Designing a minibinder against the FDX-ACB domain of phenylalanine–tRNA ligase

An aspartate on an accessible strand is the most distinctive residue of this site, offering a partner both its backbone and its charged side chain. It belongs to the FDX-ACB domain of the phenylalanine–tRNA ligase beta subunit from Mesorhizobium japonicum, here paired with a 65-residue minibinder. All structures are computer models, and all outcomes are predictions drawn from them, not measurements.

Target sequence: SAFQAVKRDFAFVVDKAVEAGTLVRAALAADKKLITAVSVFDIFEGASLGADKKSIAIEVSIQPVEKTLTDEDFEALAKRVVENVGKQTGGVLR

Starting binder: MWRDYEFEPSADGNVVRVTARASGRRYRIERKYGPIDYLDARGRPPPDAVRLALRRAFVEWRRAQ

Predicted starting complex, target first:
Amino acid sequence: SAFQAVKRDFAFVVDKAVEAGTLVRAALAADKKLITAVSVFDIFEGASLGADKKSIAIEVSIQPVEKTLTDEDFEALAKRVVENVGKQTGGVLR
Amino acid sequence: MWRDYEFEPSADGNVVRVTARASGRRYRIERKYGPIDYLDARGRPPPDAVRLALRRAFVEWRRAQ
Repeated sequence: SAFQAVKRDFAFVVDKAVEAGTLVRAALAADKKLITAVSVFDIFEGASLGADKKSIAIEVSIQPVEKTLTDEDFEALAKRVVENVGKQTGGVLR
Repeated sequence: MWRDYEFEPSADGNVVRVTARASGRRYRIERKYGPIDYLDARGRPPPDAVRLALRRAFVEWRRAQ
């Protein structure tokens, strides 16, 4: 591709029972055209997050295909990731 | 290791200013549209090795809070 790839990190708080794979699949599915990979780089459990909660941090790889994406395009993509992760896992931005 | 950096969160919580203790180099960690961005002093993405070092340090720093 002639367009620069970008990586964006997200951290979500989820119930401890949520499998990281479920969250990864939800993030990947948020935009199957633009999102090329999702990987987990941290899972954290601590009292500051509340009982029965954990944090899952992911790296989302984005490859534009038709144009260079503007800040507004990235914001819309980020909203789709947050929304789909929330829908599929109950996760909220940390 | 996160002790190699000084982390200074902003009052509004949207930015963490980062100083590498050995070099004095400055970076920012921002919540732009919800995601976490690692930026150099000019607001540009740093080289990938630096981004990954900042991410590791930031993860460790948050755990220590």

The aspartate is target D9. In the starting model, I36 on the binder's fourth strand pairs with its backbone, while binder Y38 and R55 also contact it. The binder's helix reaches target F41 through F44, and binder K32, Y33 and P35 meet the helical stretch from target D71 to A78. Each mutant is made from, and compared with, the best design so far, called the incumbent.

1. Y38N, on the binder's fourth strand, underperforms the starting design in silico by a wide margin. The tyrosine lies against target D9 and hydrogen bonds to it. Asparagine may be too short to do the same, but the mutant cannot be placed reliably on the target, so its contacts are unknown.

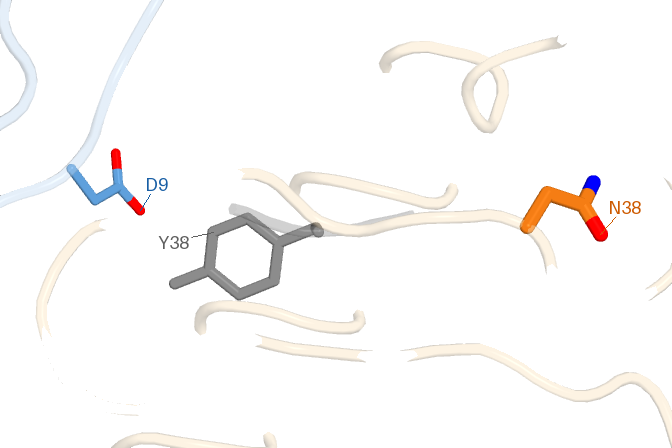
Y38N laid onto the earlier design's pose, with the old side chain in gray, the new one in orange and target D9 in blue. In every panel, a dashed line is a polar contact in that particular model; the description keeps to bonds found in a majority of the models.

2. R51A, in the binder's helix, underperforms in silico. The arginine forms a salt bridge with target E59 while sitting near the positive target K7, and alanine makes no lasting contact. The bridge is apparently worth more than relief from the nearby like charge.

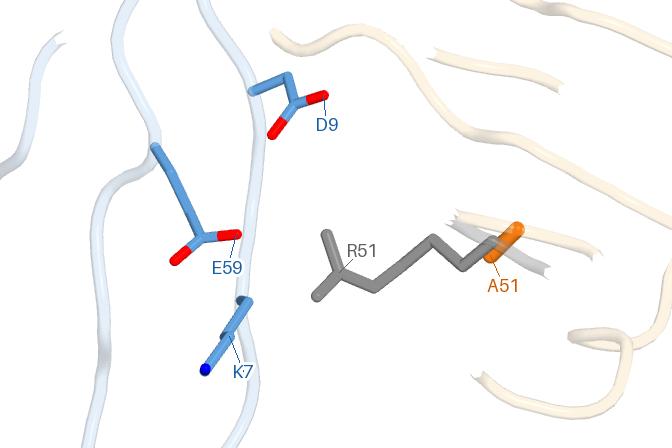
R51A with target K7, D9 and E59.

3. With R31D on the third strand, the mutant underperforms in silico. Binder R31 hydrogen bonds to the backbone of target R94, whereas aspartate has no stable contact. A short carboxylate cannot replace a long hydrogen bond donor, which probably explains the loss.

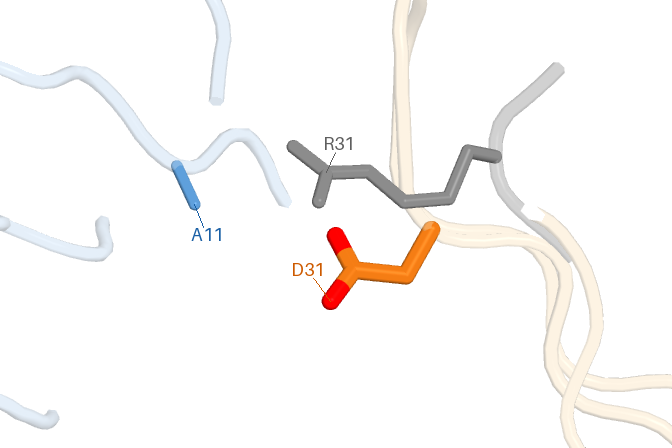
R31D near target A11, with the old binder laid onto the new pose.

4. Y38V heavily underperforms in silico. Valine generally suits a strand, but here it loses the tyrosine's hydrogen bond and packing with target D9 and gains nothing steady. Together with Y38N, this suggests that the position needs reach, and that neither a small polar group nor a small hydrophobic one will do.

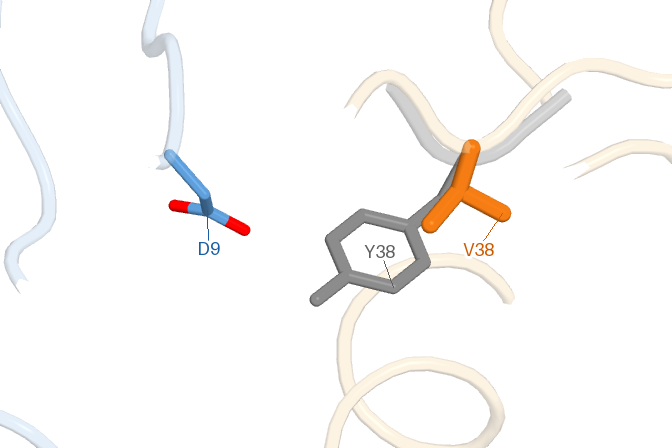
Y38V beside target D9.

5. The helix substitution R55T underperforms badly in silico. Binder R55 bridges to target D9 and E59 and rests against target F41. The mutant has no trustworthy bound arrangement, plausibly because threonine has neither the charge nor the length to serve that acidic patch.

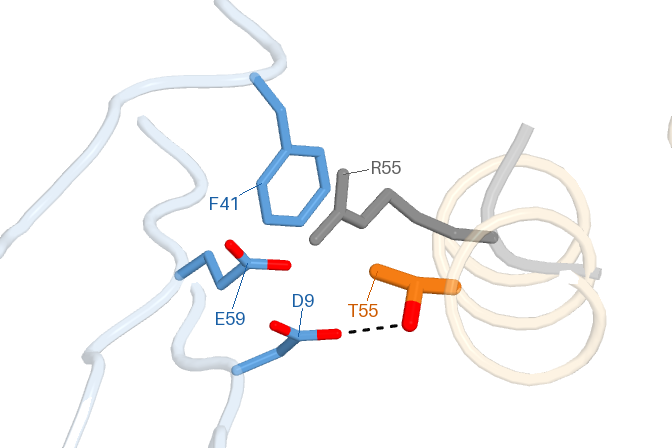
R55T with target D9, F41 and E59.

6. G34Y, in the loop before the fourth strand, underperforms by a large margin in silico. The glycine only grazes target L93, and the tyrosine mutant's placement is uncertain. There may be no room for a ring, or the loop may need backbone angles that glycine adopts most easily.

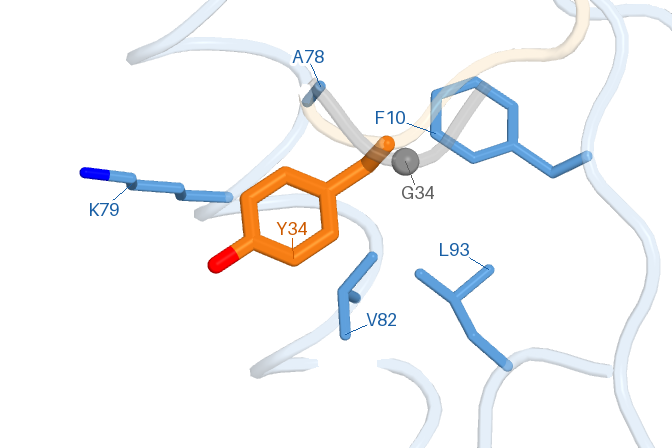
G34Y among target F10, A78, K79, V82 and L93.

7. R51D strongly underperforms in silico. The modelled complex becomes unreliable, so the explanation rests on the old contacts. Aspartate might suit target K7, but it would replace the salt bridge to target E59 with repulsion. That fits a larger penalty than alanine incurs at this position.

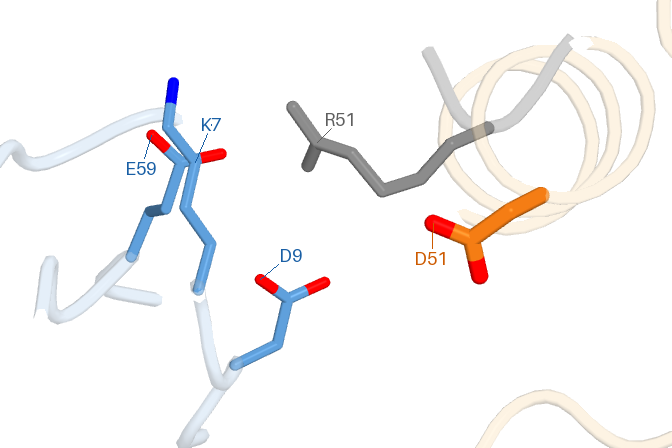
R51D with target K7, D9 and E59.

8. In silico, R55Y greatly underperforms the incumbent. The binder adopts a different pose, where the tyrosine lies against target F44, S55 and A57 and hydrogen bonds to that serine. These contacts do not seem to compensate for the arginine's salt bridges to target D9 and E59.

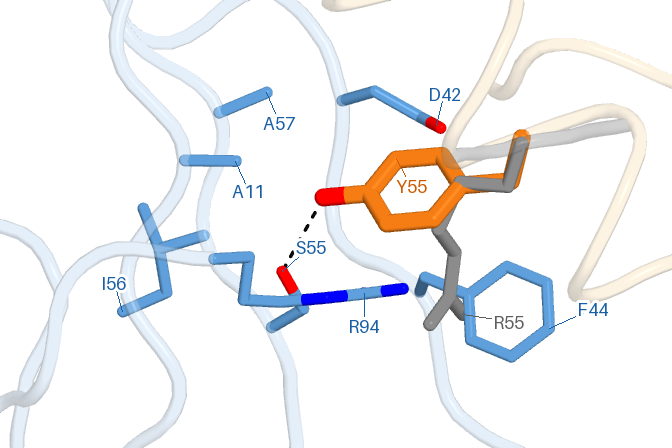
R55Y near target F44, S55 and A57, with the old binder laid onto the new pose.

9. P35N, on the fourth strand, underperforms in silico. Proline touches target R8, F10 and A78, while asparagine keeps R8 and F10 but loses A78. A polar amide is probably a poor match for this largely nonpolar spot between the target's strand and helix.

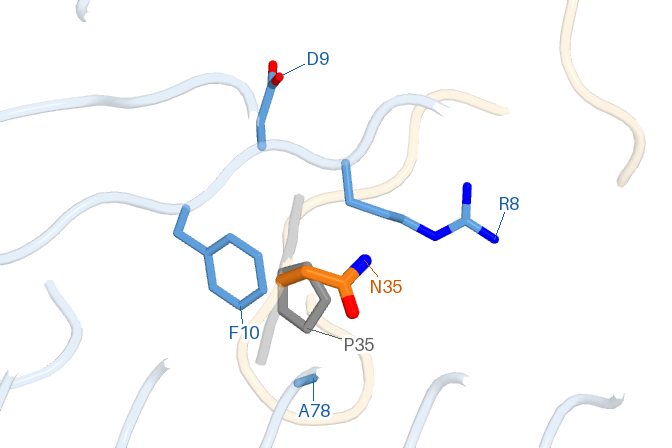
P35N with target R8, D9, F10 and A78.

10. D37S, also on the fourth strand, outperforms the starting design in silico and becomes the incumbent. A salt bridge with target R8 gives way to simple packing against it, and binder I36 loses its packing against target D9. These contacts do not explain the gain, but they warn against assuming that every modelled salt bridge is worth keeping.

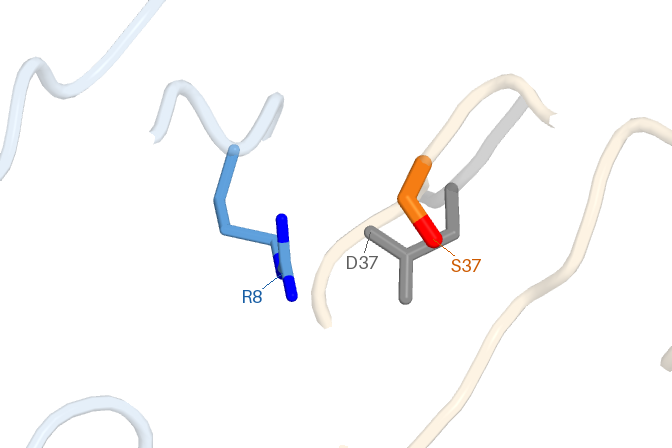
D37S beside target R8.

11. Adding R62W near the end of the helix gives a mutant that outperforms the incumbent in silico. The arginine puts a positive charge near target R94, whereas tryptophan rests against both R94 and target A11. Exchanging repulsion for a broad aromatic surface is the likely benefit. Elsewhere, binder I36 regains its packing with target D9, and binder K32 loses its salt bridge to target D71. R62W is carried forward with D37S.

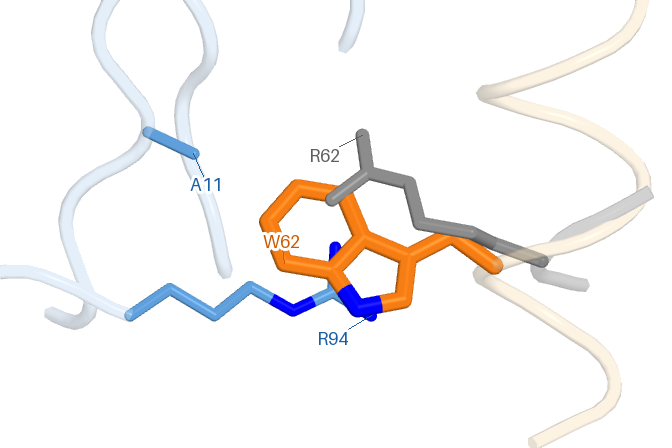
R62W with target A11 and R94.

12. W62Y underperforms severely in silico. Tyrosine still meets target R94 but no longer reaches A11, and the packing of binder I36 against target D9 disappears again. Both side chains are neutral and aromatic, so tryptophan's larger ring system seems to matter beyond the removal of charge.

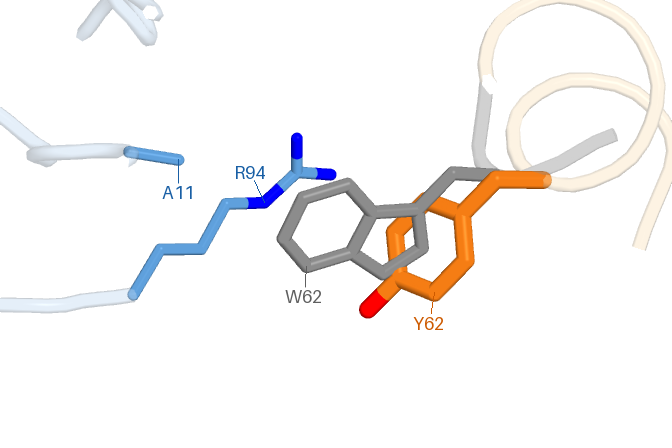
W62Y with target A11 and R94.

13. At the next helix position, R63Y underperforms by a long way in silico. The arginine forms a salt bridge with target D42, hydrogen bonds to the I43 backbone and leans on F44. Tyrosine hydrogen bonds to D42 and touches target D42, F44 and R94, while binder V59 loses contact with target F41. The new packing appears to be a poor trade for the charge pair and backbone bond.

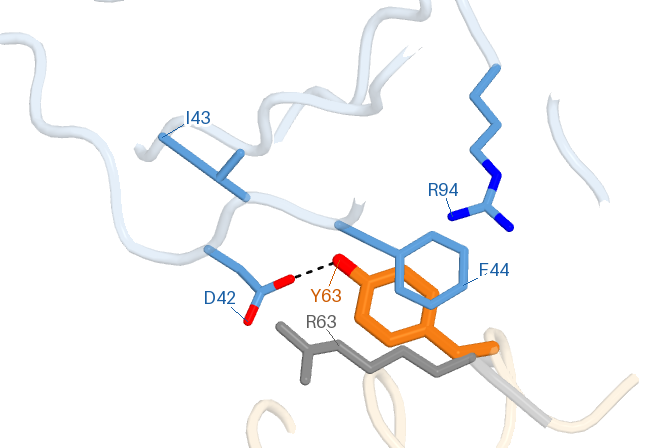
R63Y with target D42, I43, F44 and R94.

14. R28Y, on the third strand, roughly matches the incumbent in silico. Neither side chain has a persistent contact with the target, which fits the neutral result. The substitution is not kept.

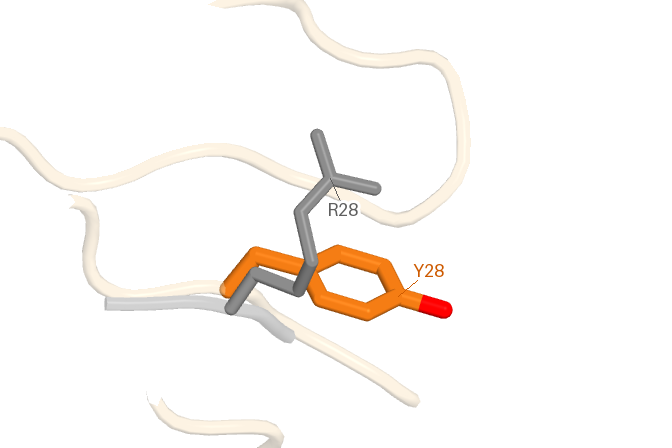
R28Y, with no target residue close enough to be drawn.

15. The P35M mutant outperforms the incumbent in silico. Methionine retains proline's contacts with target R8, F10 and A78 and extends to F74 and L77 on the target helix. Nearby, binder K32 recovers its salt bridge with target D71, and binder Y33 gains a hydrogen bond and packing with the same aspartate. A long, flexible, nonpolar side chain probably fills this space better and may help settle the adjacent loop. P35M joins D37S and R62W.

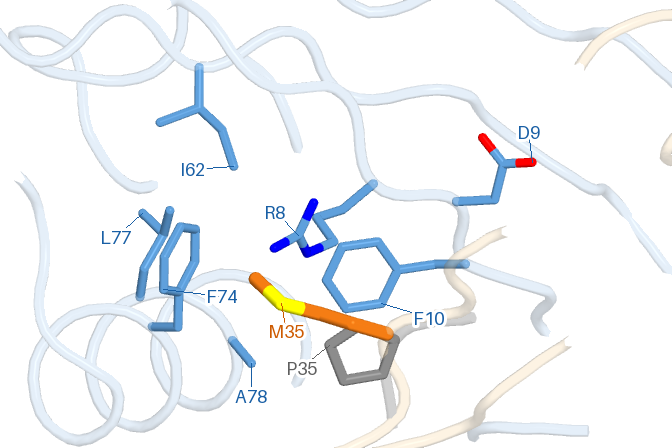
P35M among target R8, F10, F74, L77 and A78.

16. G34P sharply underperforms in silico. Where glycine only brushes target D9, F10 and L93, proline presses against F10, A78, V82 and L93. However, neighbouring binder Y33 loses its hold on target D71 and E75. Given the tyrosine result at this position, the loop likely depends on glycine's small size or backbone freedom.

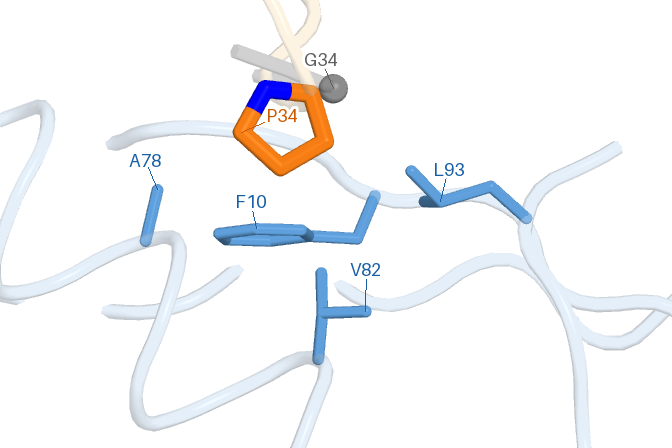
G34P with target F10, A78, V82 and L93.

17. M35L performs about level with the incumbent in silico. Leucine contacts target R8, F10, F74 and A78 but misses L77, suggesting that a sizeable hydrophobic side chain matters more than that particular contact. Methionine stays.

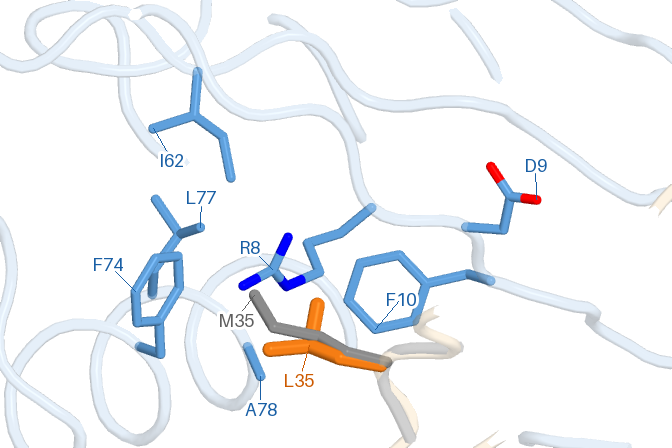
M35L among target R8, F10, F74, L77 and A78.

18. With R55H, the design underperforms in silico by a wide margin. Histidine sits against target F41, D42 and A57 in a shifted pose, without the salt bridges to D9 and E59. Binder R51 now bridges to target D9 and touches F41, and binder L52 meets target D42. Meanwhile, binder Y38 loses target D9, and binder S37 loses the hydrogen bond it makes to target R8 in the incumbent. Like threonine and tyrosine, the mostly neutral histidine seems unable to anchor the helix as arginine does.

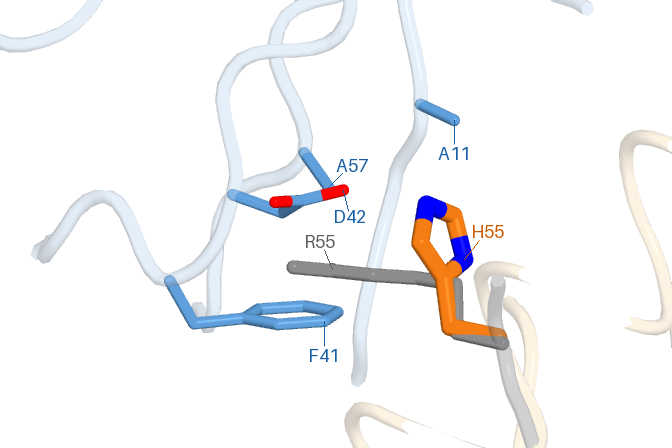
R55H near target A11, F41, D42 and A57, with the old binder laid onto the new pose.

The best design overall carries P35M, D37S and R62W. It far outperforms the starting binder in silico, and its interface is predicted with confidence.

Final binder: MWRDYEFEPSADGNVVRVTARASGRRYRIERKYGMISYLDARGRPPPDAVRLALRRAFVEWWRAQ

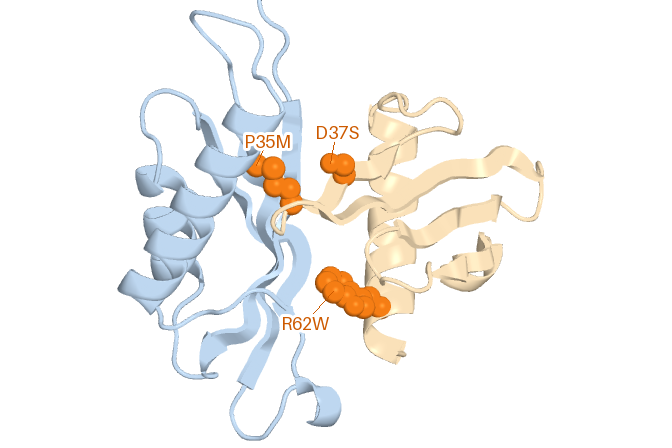
The final complex, with the target in pale blue, the binder in pale orange and the side chains changed by P35M, D37S and R62W as orange spheres.

The predictions favor a binder organized around target D9 and E59. Binder I36 pairs with the D9 backbone, Y38 supplies a long aromatic side chain that can hydrogen bond, and R55 and R51 provide positive charge with reach. Arginine is also preferred over the alternatives tried at binder 63, facing target D42 and the I43 backbone, and at binder 31, facing the backbone of target R94.

Around that polar core, the models favor methionine or leucine at binder 35 to reach target F10, F74 and A78, tryptophan at binder 62 to span target A11 and R94, and serine over aspartate at binder 37. They argue against shortening binder Y38, replacing R55, putting an acid at 51, shrinking W62 to tyrosine, or placing a bulky or rigid residue at G34. Extra local contact tends not to pay when it shifts the pose or costs a neighbour its interactions.